# A nanobody against a YbaB/EbfC protein, residue by residue

The target is a YbaB/EbfC family nucleoid-associated protein from *Saccharopolyspora indica*. The site combines β-strands with neighboring helices, offering backbone hydrogen bonds, small hydrophobic patches and several charged side chains.

Target sequence: MNADLPEMTDLLQRMQHQQAEIDRIRRDIDSSLVSGCSRDNEVTATVRGTGRFTEIAIDPEALRRYDARDIGEMVAEAANDALEQLAKTAEQRLTPVLGELG

Starting nanobody: QVQLVESGGGLVQAGDSLRLACAASGIVNRILDMGWFRQAPGKEREYIARINGRDGSTYYADSVKGRYTISRDNAKNTAYLQMNSLKPEDTANYYCAANRVVFTDTGPSDFDYWGQGTQVTVSS

Computed backbone of the complex, before any changes:
């Protein structure tokens, strides 16, 4: 171990700063709402950043045109889109902070 | 998938008012934060206003607070920026921005969708 004390102190401070930023970003994400939609934009799903869905909204016109199986597929599409968007958002927010480790 | 189209820019005189509109299409008229940025030639882009898609709460930069009002028509998926008491310093390209993620404190780096911009020129 060849690091001198000032260099170790500086490294620790940078690691503590990075951890604080990651924690802040995680809290912001956890409190967020993310929406996703079916390919025809007739069903929307809303998910909290924690992964809990809070709303499924269905266009009333879709309920007249499609049977229950079709609506179920559209709900799954919207839910998966919301989860994909949540994953992308988390990556976008965390990447700059993780890149500062280099 | 999301398209943002700004309108309402133009040439006005100092002290005039102008209303910009930003229409969002290609999105399932759901939760959407919408904001406005501006960029004068040779300057950095400035985050000037935002309206929260869930609760309608707003943010304004100090440079425009009290003179600009952001609002939203959810039925049209359109955000508006009412600009009053315009100054030559407000001359800029104005950009609409949006994101399908609604944070409590949406900041300038949180927007994923951008319009092409509309020019506002304020002469003295």
């Amino acid at each position: 171990m060849n690091a001198d004390l000032p260099e170790m102190t500086d490294l620790l401070q940078r690691m503590q700063h990075q951890q604080a930023e990651i924690d802040r970003i995680r809290r912001d994400i956890d409190s967020s709402l993310v929406s996703g939609c079916s390919r025809d934009n007739e069903v929307t799903a809303t998910v909290r950043g924690t992964g809990r869905f809070t709303e499924i909204a269905i266009d009333p016109e879709a309920l007249r045109r499609y049977d229950a199986r079709d609506i179920g597929e559209m709900v799954a599409e919207a839910a998966n889109d919301a989860l994909e968007q949540l994953a992308k958002t988390a990556e976008q927010r965390l990447t700059p902070v993780l890149g500062e480790l280099g | 998938q999301v398209q943002l189209v700004e309108s309402g820019g133009g040439l006005v005189q100092a002290g005039d008012s102008l209303r910009l509109a930003c229409a969002a299409s290609g999105i399932v008229n759901r939760i959407l934060d919408m904001g406005w940025f501006r960029q004068a030639p040779g300057k950095e882009r400035e985050y000037i206003a935002r309206i929260n898609g869930r609760d309608g709460s707003t943010y304004y930069a100090d440079s425009v607070k009290g003179r600009y009002t952001i609002s939203r028509d959810n039925a049209k998926n359109t955000a508006y920026l009412q600009m009053n008491s315009l100054k030559p310093e407000d001359t800029a390209n104005y950009y609409c921005a949006a994101n399908r993620v609604v944070f409590t404190d949406t900041g300038p780096s949180d927007f994923d969708y951008w319009g092409q911009g509309t020019q506002v020129t304020v002469s003295s």

All structures and outcomes here are computed, so they are predictions of binding and not measurements. Residues are numbered sequentially along each chain, without an antibody numbering scheme. Every change is in the nanobody, and each variant is compared with the reference, the best design up to that point.

Initially, the nanobody's CDR3 loop makes most of the contacts. Its Arg100 and Val102 pair backbones with target Ser35 and Leu33, while its Phe103 lies against the helices.

## CDR3 and the target's helices

The first variant, p.Arg100Tyr + p.Asp110Gln, is probably inferior by the score. In the reference, Arg100 forms a salt bridge with target Asp81 and a hydrogen bond to target Gln85, and Asp110 pairs with target Arg93. Both replacements are neutral and cannot make salt bridges, which may be why the model finds no reliable placement for the nanobody.

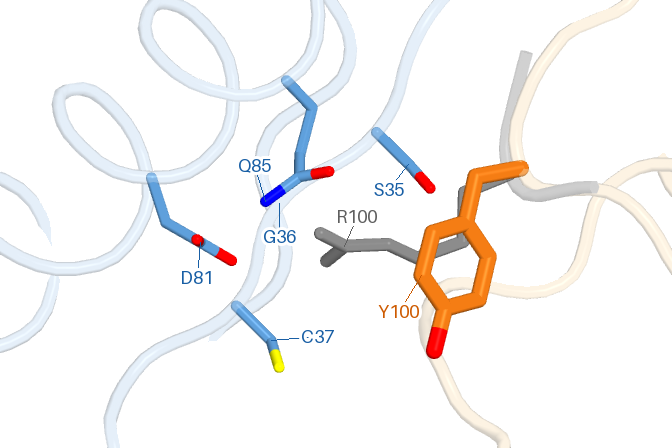
p.Arg100Tyr near target Ser35, Asp81 and Gln85, with the old side chain gray, the new one orange and target residues blue. Only one of the repeated predictions is pictured each time, with dashes for its possible hydrogen bonds; only those that persist from model to model count as bonds in the text.

On its own, p.Phe103Trp is computed to be unfavorable. Phe103 rests against target Asp28, Ile29, Ser32, Thr89 and Arg93, whereas the tryptophan version yields no dependable complex. The larger ring may suit this surface less well.

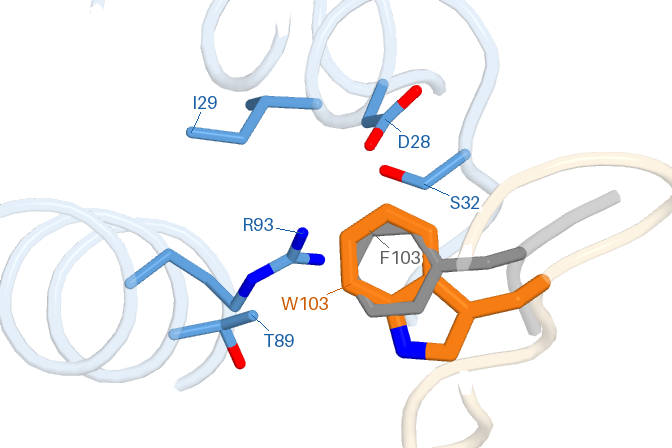
p.Phe103Trp with target Asp28, Ile29, Ser32, Thr89 and Arg93.

The pair p.Thr104Glu + p.Gly107Leu is superior by the score and becomes the reference. Thr104 only grazed target Ser31, and Glu104 has no consistent partner here. Leu107, unlike the glycine, reaches target Arg93, whose long aliphatic stem can support hydrophobic packing. Nanobody Val28 also meets target Thr44, and nanobody Asp112 hydrogen-bonds to target Gln85. The leucine is a plausible contributor, but the changes arrive together.

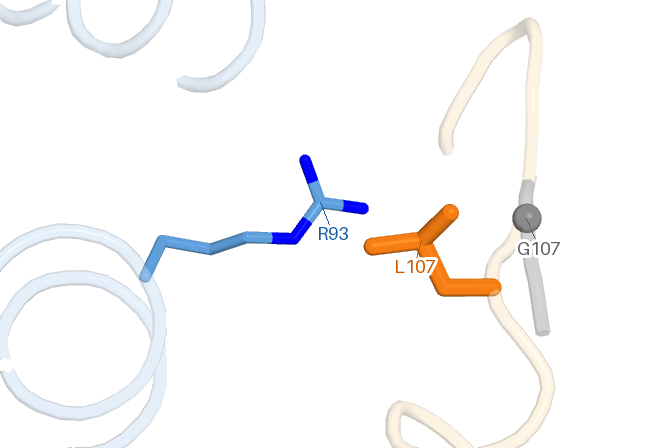
p.Gly107Leu beside target Arg93.

With p.Phe103Leu, the design is inferior by the score. Of the phenylalanine's partners, leucine keeps only target Asp28, and nanobody Glu104 moves near that same negative residue. Small packing gains elsewhere apparently cannot replace a broad, flat ring.

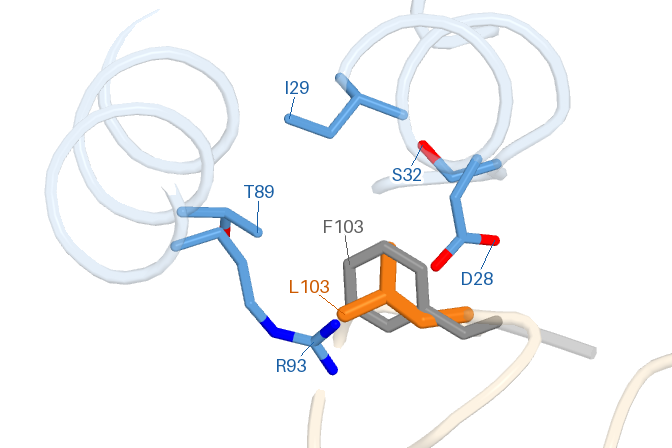
p.Phe103Leu among target Asp28, Ile29, Ser32, Thr89 and Arg93.

## The strand face and the helical patch

The combination p.Val28Arg + p.Arg54Trp is computed to be about neutral, so the reference stays. In CDR1, Arg28 trades valine's contact with target Thr44 for a salt bridge to target Asp59. In CDR2, Trp54 still lies on target Leu33 and removes a positive charge near target Arg48. However, nanobody Arg100 loses its backbone pairing with target Ser35, so gains and losses may cancel.

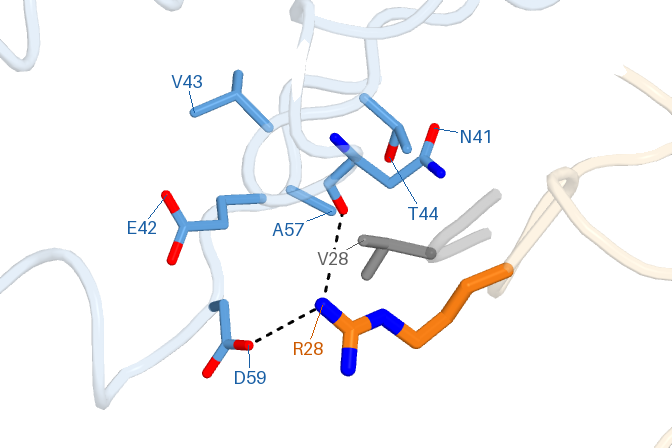
p.Val28Arg near target Asn41, Thr44 and Asp59.

Next, p.Phe103Trp + p.Asp105Gln is computed to be unfavorable. This time tryptophan retains all of phenylalanine's partners, and Gln105 just brushes target Arg93, as the aspartate did. Nanobody Arg30 gains contact with target Cys37 while nanobody Val28 leaves target Thr44. These contacts offer no clear explanation.

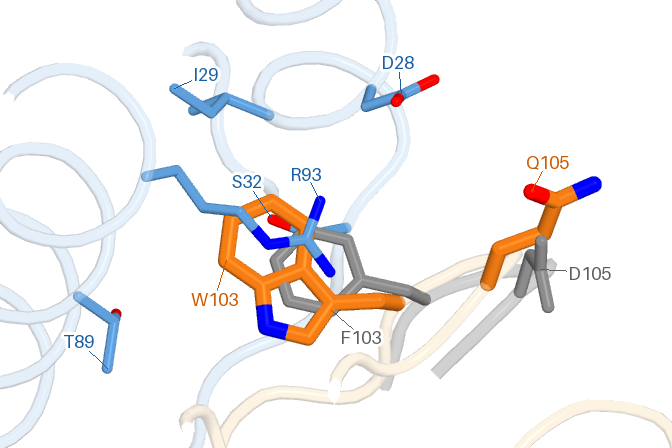
p.Phe103Trp + p.Asp105Gln with target Asp28, Ile29, Ser32, Thr89 and Arg93.

The single change p.Arg30Leu is computed to be favorable and is carried forward. Arg30, in CDR1, had no stable partner, while leucine settles over target Ser35 and Gly36. Glycine leaves the strand's backbone exposed, which likely suits a compact nonpolar side chain. Nanobody Ile27 now reaches target Cys37, and the backbone of nanobody Ile31 bonds to target Ser35. In exchange, nanobody Val28 leaves target Thr44, and Arg100 gives up its backbone pairing with target Ser35 and its hydrogen bond to target Gln85.

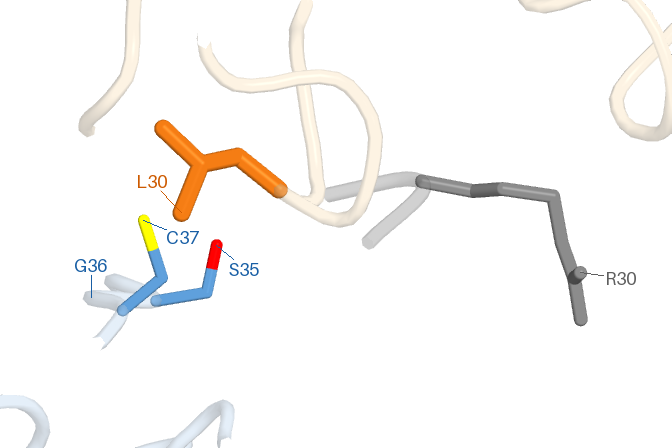
p.Arg30Leu over target Ser35, Gly36 and Cys37, with the old binder laid onto the new pose.

## CDR3 around target Asp81 and Arg93

By the score, p.Arg100Ile + p.Phe103Leu is far inferior. Ile100 hydrogen-bonds to target Ser35 through its backbone and still touches target Gln85, but cannot form the salt bridge to target Asp81. Leu103 keeps target Asp28 and Ser32 and loses Ile29, Thr89 and Arg93. The nanobody also shifts, rearranging its CDR1 contacts. Either change could account for the drop.

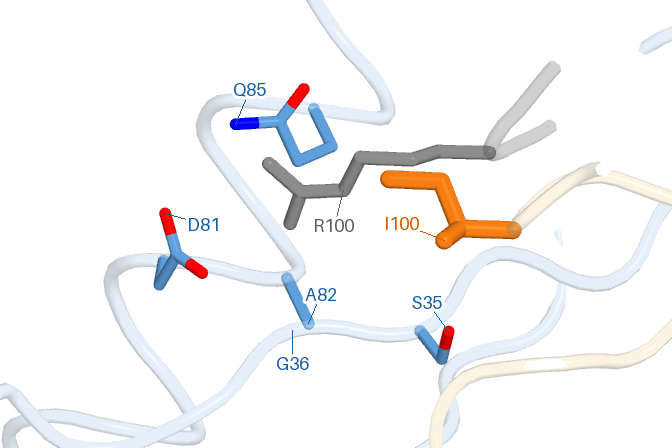
p.Arg100Ile near target Ser35, Asp81 and Gln85.

The variant p.Phe103Leu + p.Leu107Gly is computed to be strongly unfavorable. Leu103 only skims the helical patch, Gly107 has no side chain to lay against target Arg93, and nanobody Glu104 approaches the like charge of target Asp28. Both changes strip nonpolar surface from the same region, a likely reason for the loss.

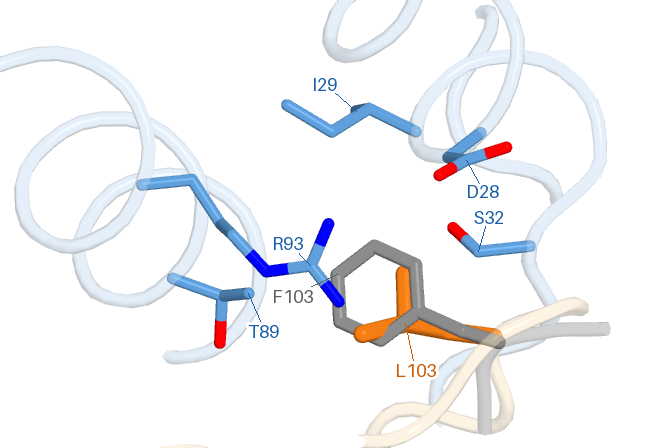
p.Phe103Leu beside target Asp28, Ile29, Ser32, Thr89 and Arg93.

For p.Asn29Tyr + p.Leu107Arg, the result is far inferior by the score. Asn29 had rested on target Thr44 and Leu107 on target Arg93, but the variant cannot be placed with confidence. An arginine near Arg93 could be repelled, and tyrosine may crowd the strand face. Neither possibility is tested separately.

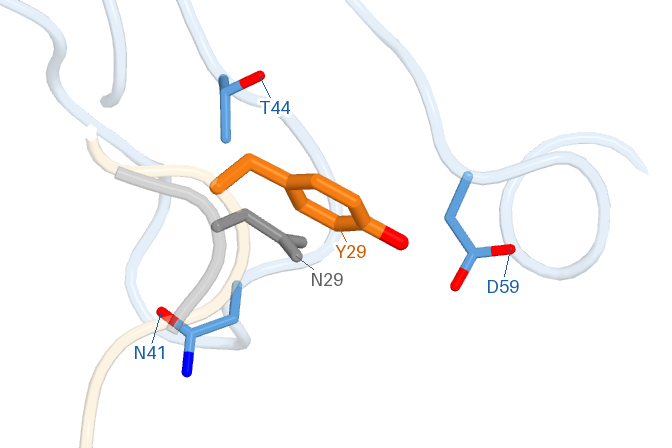
p.Asn29Tyr near target Asn41, Thr44 and Asp59, with the variant laid onto the earlier design's pose.

The changes p.Arg100Thr + p.Asp110Ser are computed to be highly unfavorable. Short, neutral side chains replace the residues that formed salt bridges with target Asp81 and Arg93, and no convincing complex emerges. Hydroxyl groups seem unable to stand in for one or both charges.

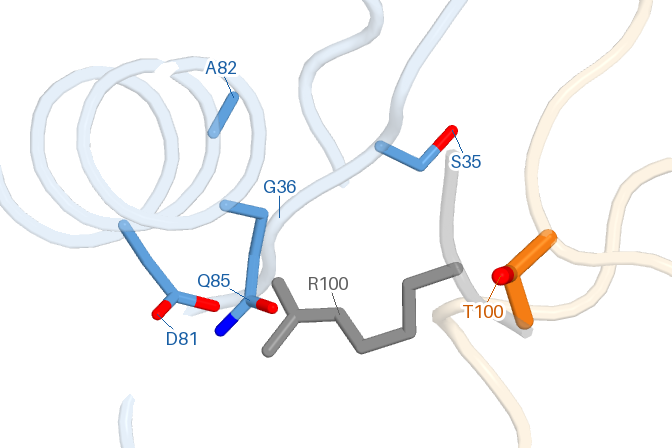
p.Arg100Thr near target Ser35, Asp81 and Gln85.

Alone, p.Thr106Met is far inferior by the score. Neither side chain has a lasting target contact, and the only new feature is nanobody Asp105 lying near target Asp28. That hardly explains so large a loss. Threonine may help shape the loop.

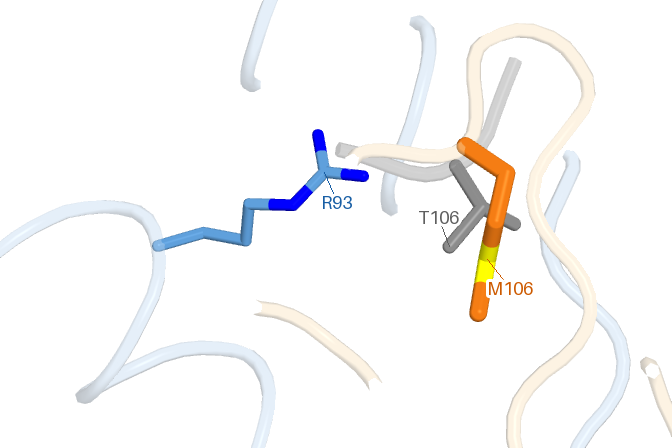
p.Thr106Met with target Arg93.

Together, p.Arg100Lys + p.Phe103Trp are computed to be very unfavorable. The reference's contacts with target Asp81 and the helical patch give way to an uncertain placement. Lysine keeps the charge but lacks arginine's broad hydrogen-bonding group. Since tryptophan was already unfavorable alone, lysine's share is unknown.

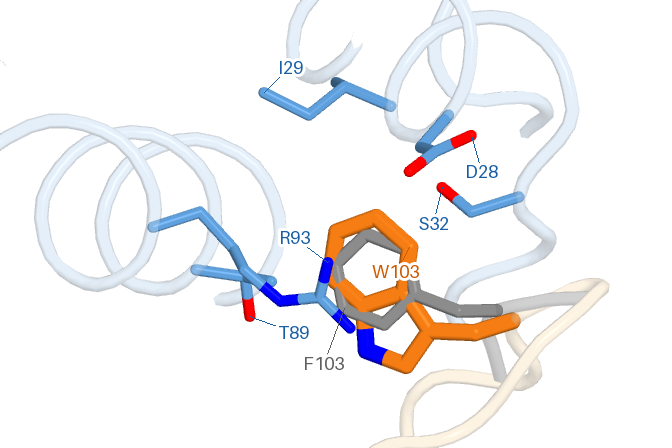
p.Phe103Trp against target Asp28, Ile29, Ser32, Thr89 and Arg93.

The score rates p.Arg100Leu + p.Leu107Asp far inferior. Leu100 cannot form a salt bridge with target Asp81, and Asp107 replaces the nonpolar contact on target Arg93 with a charge. That charge might look complementary, but the model finds no trustworthy arrangement in which to check it.

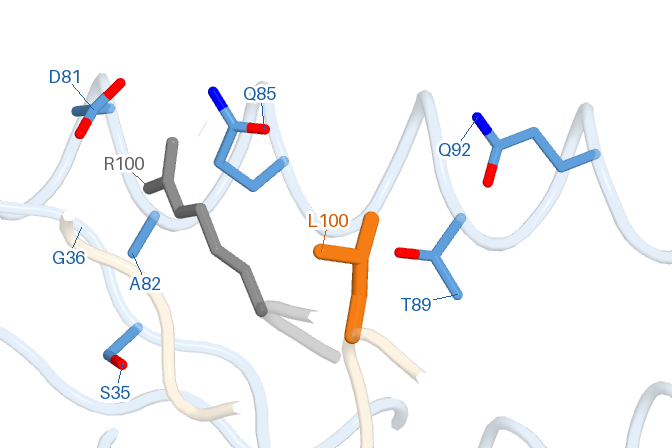
p.Arg100Leu near target Ser35, Asp81, Gln85 and Thr89.

## Contacts along the strands and around target Asp28

The variant p.Asn29Lys + p.Gly53Val is superior by the score and becomes the reference. Lys29 keeps asparagine's contact with target Thr44 and extends to target Ala57, plausibly using its long carbon chain. Position 53 has no consistent target contact before or after, so any effect there is probably indirect.

The nanobody shifts as well. Its Ile27 meets target Asn41, its Leu32 meets target Leu33, and the backbone of its Leu30 bonds to target Ser35, while hydrogen bonds from its Gly26, Ile31 and Arg54 are lost. The same exchange accompanied p.Arg100Ile + p.Phe103Leu, so the shift alone does not guarantee a gain.

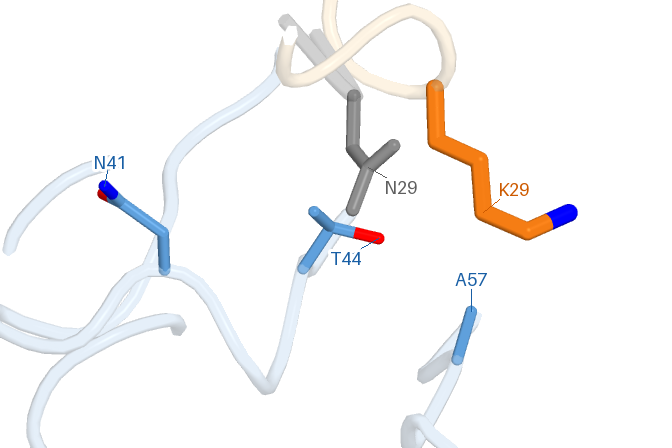
p.Asn29Lys near target Asn41, Thr44 and Ala57.

Against this reference, p.Arg100Ile + p.Thr106Met is computed to be strongly unfavorable. Arg100 had engaged target Ser35, Asp81 and Gln85, and Thr106 had come to hydrogen-bond with target Asp28. Neither nonpolar replacement can reproduce those polar side-chain interactions, which may explain why the predicted complex is unreliable.

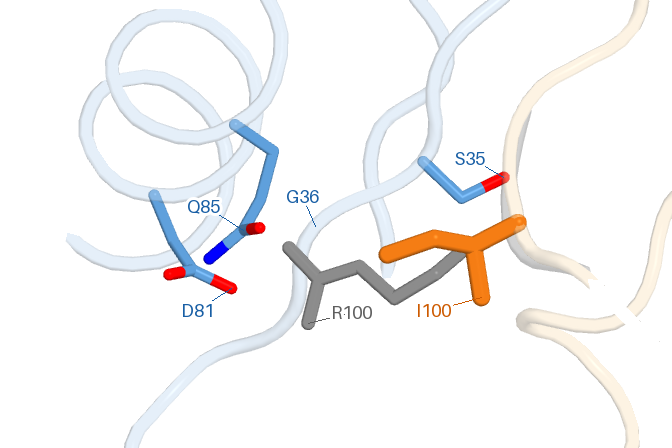
p.Arg100Ile beside target Ser35, Gly36, Asp81 and Gln85.

## What this target asks of a binder

The best design carries p.Asn29Lys + p.Arg30Leu + p.Gly53Val + p.Thr104Glu + p.Gly107Leu. It is far superior to the start by the score, and its interface is predicted with confidence.

Final nanobody: QVQLVESGGGLVQAGDSLRLACAASGIVKLILDMGWFRQAPGKEREYIARINVRDGSTYYADSVKGRYTISRDNAKNTAYLQMNSLKPEDTANYYCAANRVVFEDTLPSDFDYWGQGTQVTVSS

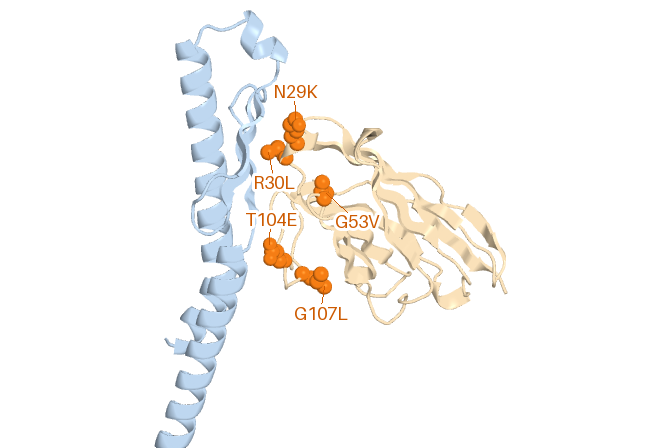
The final complex, with the target pale blue, the binder pale orange and side chains that differ from the start as orange spheres.

The predictions favor a binder that follows the target strand from Leu33 to Cys37. Nanobody Arg100 and Val102 pair with its backbone, while Leu30, Leu32 and Val101 cover it with nonpolar side chains. Arginine at 100 also supplies the salt bridge to target Asp81. Every variant replacing it fares worse or probably worse, though each includes another change.

At nanobody position 103, phenylalanine is preferred over both leucine and tryptophan for the patch around target Asp28, Thr89 and Arg93. Position 106 favors threonine over methionine, and in the final model it hydrogen-bonds to target Asp28.

The evidence for Lys29, Val53, Glu104 and Leu107 comes only from paired changes. In the final model, Lys29 lies on target Thr44 and Ala57 and Glu104 forms a salt bridge with target Arg48, while Leu107's earlier contact with target Arg93 is no longer evident.

Overall, the predictions favor nonpolar cover on the strand and a phenyl ring against the helices. They argue against resizing that ring, putting methionine at 106 or giving up the arginine that reaches target Asp81.